Researcher: A glutamate on one helix of our target, a bacterial transcriptional regulator, lies against the nanobody's CDR2 loop.

The target sequence is: MLSIDETQKLWQPLATKLVIPRDEASYQYLVDWLDRLIDEVGEDEAHPLASLMDILGVLIEQYESDRVPELQD

The starting nanobody is: EVQLVESGGGVVQPGRSLRLSCAASGFAFRYYAMHWVRQAPGKGLEWIGNITLLGRTYYNPSLKSLVTISRDDSTNTLYLQMNSLRAEDTAIYYCARRESVKSGPSIGELEYWGKGTLVTVSS

A model of the two together, with the target as the first chain:
Amino acid sequence: MLSIDETQKLWQPLATKLVIPRDEASYQYLVDWLDRLIDEVGEDEAHPLASLMDILGVLIEQYESDRVPELQD
Amino acid sequence: EVQLVESGGGVVQPGRSLRLSCAASGFAFRYYAMHWVRQAPGKGLEWIGNITLLGRTYYNPSLKSLVTISRDDSTNTLYLQMNSLRAEDTAIYYCARRESVKSGPSIGELEYWGKGTLVTVSS
Repeated sequence: MLSIDETQKLWQPLATKLVIPRDEASYQYLVDWLDRLIDEVGEDEAHPLASLMDILGVLIEQYESDRVPELQD
Repeated sequence: EVQLVESGGGVVQPGRSLRLSCAASGFAFRYYAMHWVRQAPGKGLEWIGNITLLGRTYYNPSLKSLVTISRDDSTNTLYLQMNSLRAEDTAIYYCARRESVKSGPSIGELEYWGKGTLVTVSS
């Protein structure tokens, strides 16, 4: 288990970027980020960034399910 | 190059079931929401539904009881299961993808399309 100091050190560079989107701007930032990662990584599922891409996908989908009327059940 | 190829269409009797496939290539399929759209003879495009990268499905309310969308990311394949088919389900069926990883259902935002597969429901 990472210590608190290790967690903060690893998290700090990402803290303002890897966020739960609260508005259209932060949502669009995550979409653009994932689109760029796909351009670089392509279909390489073993790439070190693949897990980040999965996390971004989850955040994007959650925003869409809350905000896009056609996706609400 | 993004390619989408539908298959499984044909002539079926009313009340029967049919499963369509869409083979995807040339892009990282698992990160994109995938859509099914149909066009009946002489009519406009009708959105059937989609499936998100996490496997959630959303359906046109008028078709919800008749269709099931699934995906297999290991084979880059999208599926449409149709049950209790009726003559009004006769149409060309397309799979489609947006330009970005967004999942919204707007047909106007769908950038990549297959050539379609014809389903004819005839007694």

What surrounds that glutamate?

Modeller: It is target E61, numbering each chain sequentially rather than by an antibody scheme. The site is mostly helical and mixes acidic side chains with hydrophobic patches. CDR1 meets target I38, M53 and D54, while CDR3 spans from target Y27 and V31 to E64 and E70. Every structure and binding effect we discuss is predicted by computation, not measured.

Researcher: With the starting design as the current lead, what does Y31S+L53T+Y58W do?

Modeller: It gives a large predicted loss. Binder S31 keeps target I38 but no longer reaches target M53, and T53 gives up leucine's packing on target G57 and E61. W58 rests on target S65 and lacks the hydroxyl that could bond to the backbone of target L71. Any of these changes could contribute.

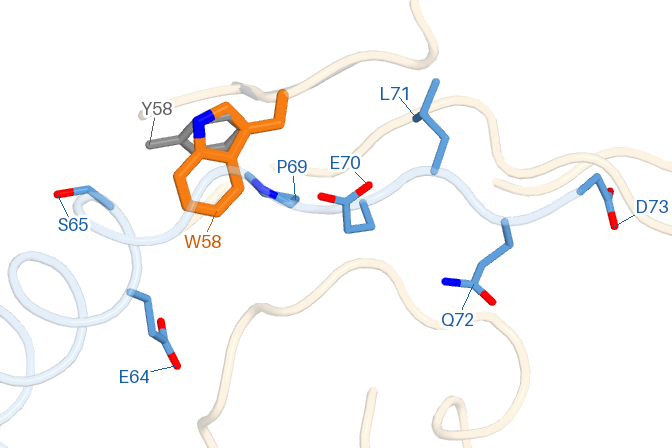
Y58W near target S65 and L71, with the old side chain gray, the new one orange and target residues blue. In every panel, a dashed line is a polar contact in that particular model; the description keeps to bonds found in a majority of the models.

Researcher: And F27R+L54W+P105Y?

Modeller: That mutant is predicted to be deleterious. R27 in CDR1 forms salt bridges with target D35 and D39, W54 extends to target D54, and position 105 trades target E70 for V68. However, binder V101 loses its backbone hydrogen bond to target D35, so the additions may come at the expense of CDR3's fit.

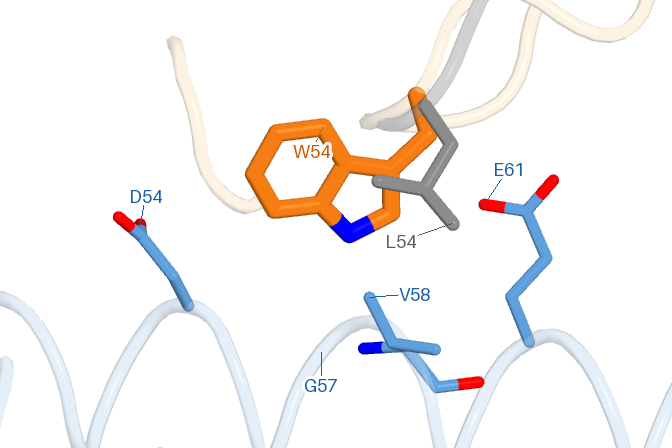
L54W beside target D54, V58 and E61.

Researcher: What happens with R56N+P105L?

Modeller: It is computed to be unfavorable. N56 in CDR2 gains a hydrogen bond to target E61, which arginine only grazes, while L105 in CDR3 loses proline's contact with target E70. Removing a positive charge near an acidic surface may also cost something.

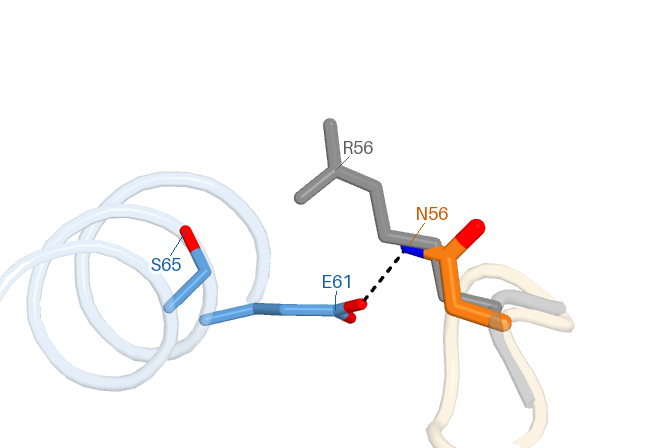
R56N with target E61 and S65.

Researcher: How does A28F+K102M+S103V fare?

Modeller: The prediction is a loss. F28 spreads over target I38, M53 and the loop around E43. But M102 drops lysine's hydrogen bond to target Q28, V103 drops serine's side-chain bond to target E64, and CDR2 loosens on target E61. Extra hydrophobic contact apparently fails to make up for those polar interactions.

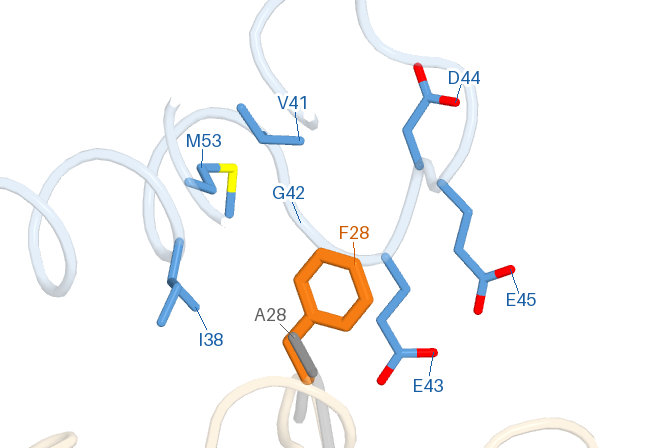
A28F among target I38, E43, E45 and M53.

Researcher: What about S100T+S103L, both in CDR3?

Modeller: Together they are predicted to be deleterious. T100, like serine, only brushes target V31 and D35. L103 lies against target E61, E64 and L71 but has no hydroxyl to offer that E64. Binder L53 and L54 again lose interactions with target E61, suggesting that bulk at 103 disturbs CDR2.

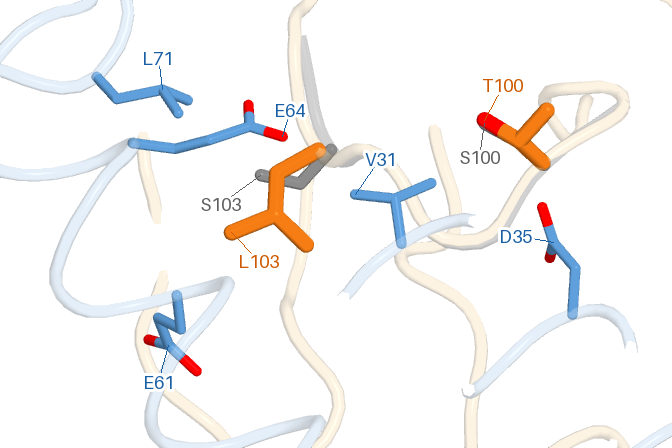
S103L and S100T with target V31, D35, E61 and E64.

Researcher: And N50L+V101L+P105L?

Modeller: This is computed to be unfavorable. L50 reaches target V68 and L105 reaches target E64, but L101 loses both the packing on target V31 and the backbone bond to target D35. Binder K102 leaves target Y27 and Q28 for D32. The longer leucine may displace this stretch of CDR3.

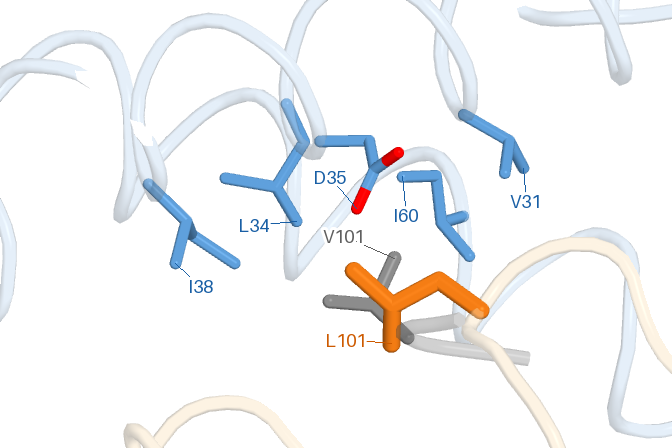
V101L beside target V31, L34 and D35.

Researcher: What does T52S+R56T+K102R give?

Modeller: A predicted loss. R102 adds a salt bridge to target E24 while keeping lysine's contacts. S52 and T56 both hydrogen-bond to target E61, but S52, lacking threonine's methyl group, no longer packs against it. The CDR2 changes may outweigh the new bridge.

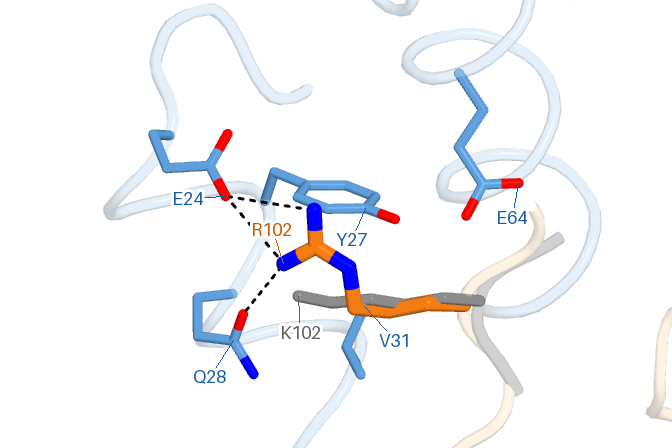
K102R with target E24, Y27, Q28 and V31.

Researcher: How about L54N+S100T+P105L?

Modeller: It is predicted to be deleterious. N54 adds a hydrogen bond to target E61 but abandons target V58, and binder L53 slips off that glutamate. T100 changes little, and L105 settles on target L71. Asparagine is plausibly a poorer cover for the hydrophobic valine.

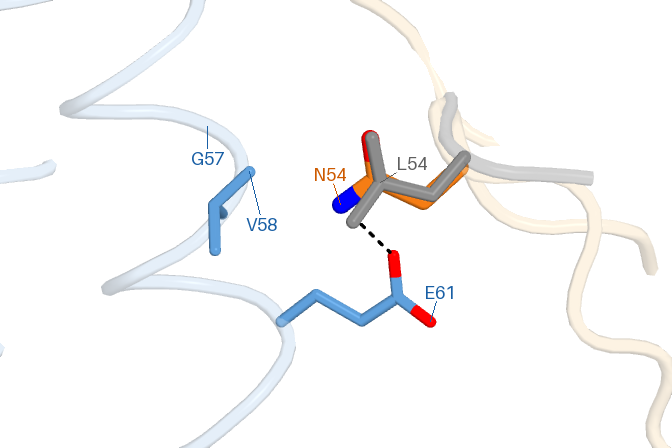
L54N next to target G57, V58 and E61.

Researcher: And K102R+S103L?

Modeller: The pair is computed to be unfavorable. R102 again bridges to target E24, while L103 loses the side-chain bond to target E64. CDR2 lets go of target E61 in the same way as with S100T+S103L, which casts suspicion on the shared mutation.

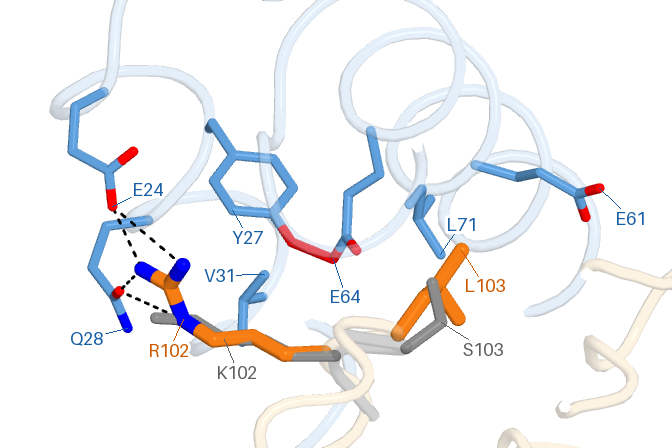
K102R and S103L with target E24, Y27, E61 and E64.

Researcher: What happens with L53M+S100T+P105L?

Modeller: It is predicted to be beneficial and becomes the current lead. Binder M53 stays on target G57 and gains a backbone hydrogen bond to target E61, perhaps because unbranched methionine lets the loop settle against the helix. T100 still makes little contact, and L105 rests on target L71 and Q72. S100T and P105L also appear in a losing mutant with L54N, so methionine is a tempting explanation, but no mutant isolates it.

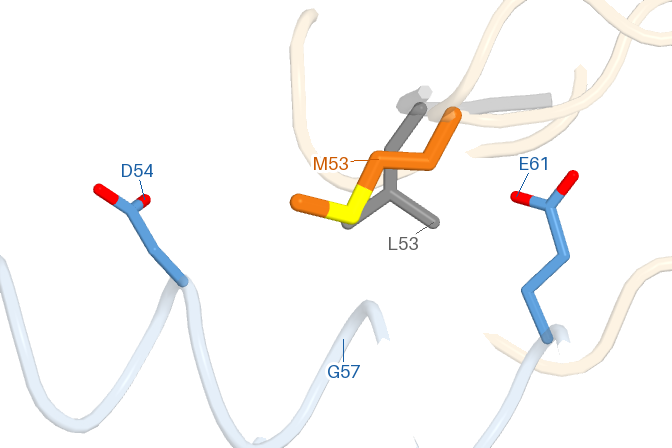
L53M beside target D54, G57 and E61.

Researcher: On that background, what does T52D+L54G+R56S do?

Modeller: It is computed to be strongly unfavorable. D52 replaces a hydrogen bond to target E61 with a negative charge near target E61 and E64. G54 has no side chain to cover target V58, and S56 loses the bond that arginine makes to target S65 in the current lead. Repulsion and lost packing probably compound each other.

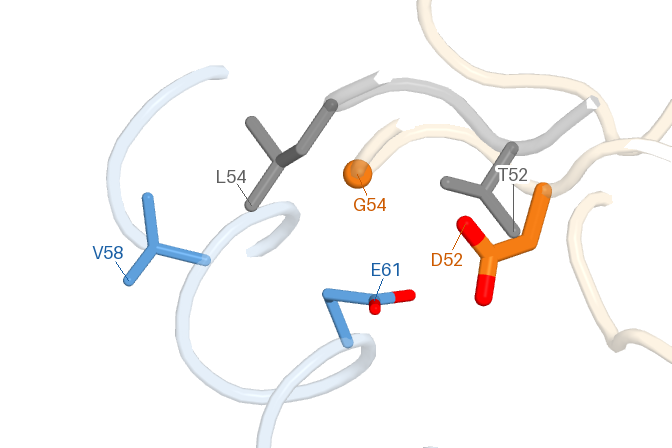
T52D and L54G with target V58 and E61.

Researcher: And R30Y+L54R+S103D?

Modeller: The predicted loss is large. Y30 forfeits the salt bridge to target D54. D103 loses serine's side-chain bonds to target E64 and Q72 and puts a like charge beside that glutamate. R54 preserves leucine's contacts, so the other mutations look the likelier causes.

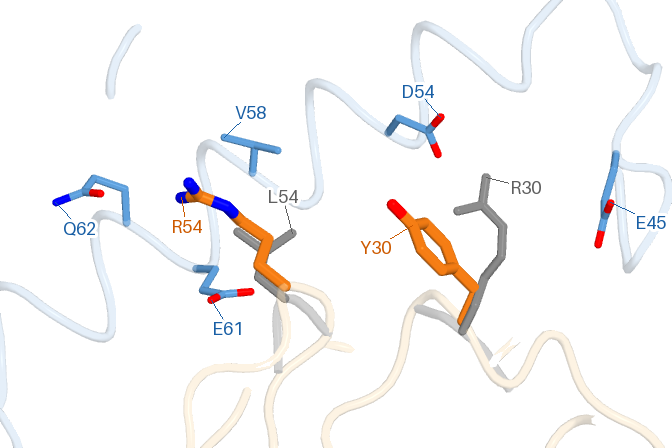
L54R and R30Y near target E45, D54, V58 and E61.

Researcher: How does R56N+K102R+G104S fare?

Modeller: That mutant is predicted to be deleterious. Position 56 switches its hydrogen bond from target S65 to E61, R102 bridges to target E24, and S104 only skims target E64. Binder L105 also comes off target Q72. Losing arginine's charge at 56 or glycine's flexibility at 104 could be responsible.

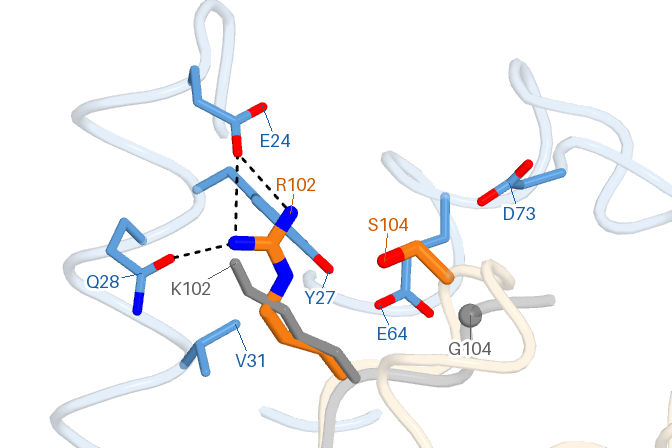
K102R and G104S with target E24, Y27, Q28 and E64.

Researcher: What about F27L+K102R?

Modeller: This is a predicted gain, and both mutations join the current lead. R102 keeps target Y27, Q28 and V31, and its longer reach adds the salt bridge to target E24, despite approaching the positive target R67. L27 hardly contacts target E43, but binder A28 now packs there, and framework W47 meets target L71. The bridge may pay off when CDR2 and S103 are left intact, though F27L could also contribute.

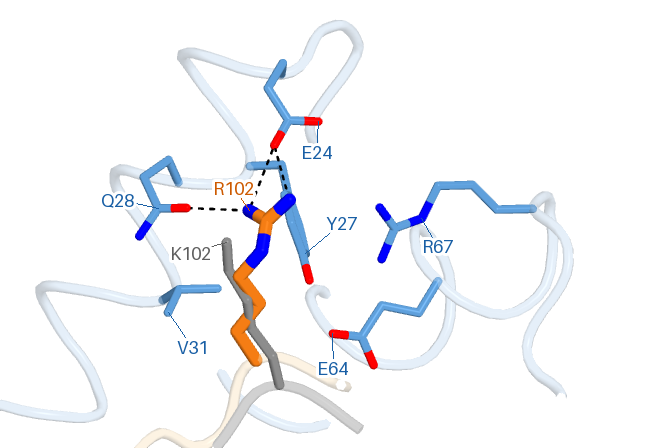
K102R among target E24, Y27, Q28 and R67.

Researcher: And L27F+S103L?

Modeller: It is computed to be unfavorable. L103 once more sacrifices the side-chain bond to target E64. Restored F27 makes little contact itself, but the new packing by binder A28 and W47 disappears, as does the bond from R56 to target S65. The effects of the two mutations cannot be separated.

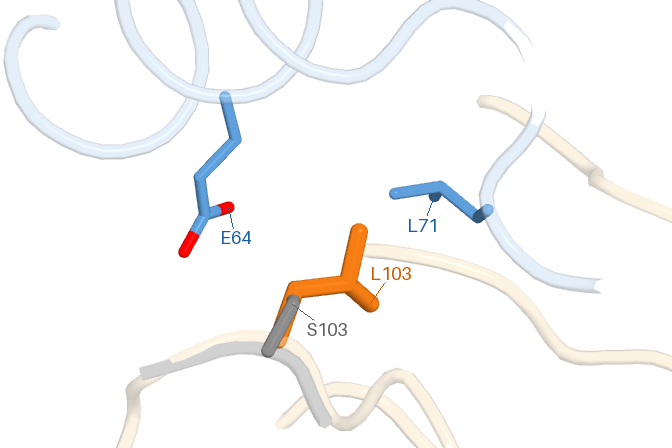
S103L beside target E64 and L71.

Researcher: What does L27F+R56N+S106N give?

Modeller: A large predicted loss. In the current lead, R56 forms a salt bridge with target E61 and a hydrogen bond to target S65, whereas neutral N56 only hydrogen-bonds to the glutamate. N106 has no steady partner, and binder A28, W47 and T100 lose interactions with target E43, L71 and D35, respectively. The damage seems to be spread across the interface.

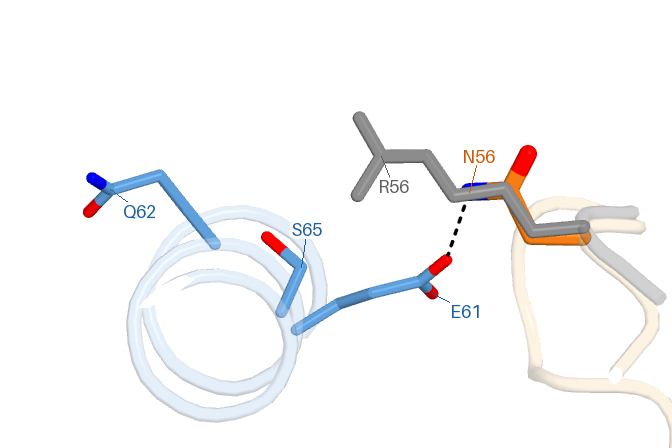
R56N near target E61, Q62 and S65.

Researcher: Which design comes out best overall?

Modeller: The one carrying F27L+L53M+S100T+K102R+P105L, a large predicted gain over the start, with a confidently modelled interface.

Its sequence is: EVQLVESGGGVVQPGRSLRLSCAASGLAFRYYAMHWVRQAPGKGLEWIGNITMLGRTYYNPSLKSLVTISRDDSTNTLYLQMNSLRAEDTAIYYCARRETVRSGLSIGELEYWGKGTLVTVSS

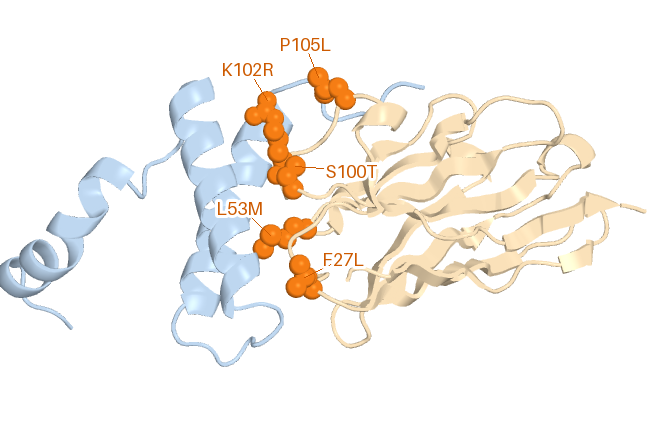
The whole final complex, target pale blue and binder pale orange, with side chains that differ from the start as orange spheres.

Researcher: So what does this target want from a binder?

Modeller: The predictions favor positive charges and small hydroxyls facing its acids. Binder R30 pairs with target E45 and D54, R56 with target E61, and R102 with target E24. Binder T52, T100 and S103 hydrogen-bond to target E61, D35 and E64, respectively.

They also favor well-fitted hydrophobic side chains between those polar contacts: binder Y31 and Y32 on target I38, binder M53 over target G57, L54 on target V58, and V101 on target V31 and L34.

Because the mutations come in groups, the warnings are inferences. The predictions argue against acidic residues at binder 52 or 103, hydrophobic bulk at 103, replacing R30, R56 or L54, and adding contacts at the cost of existing hydrogen bonds to target D35, E61 and E64.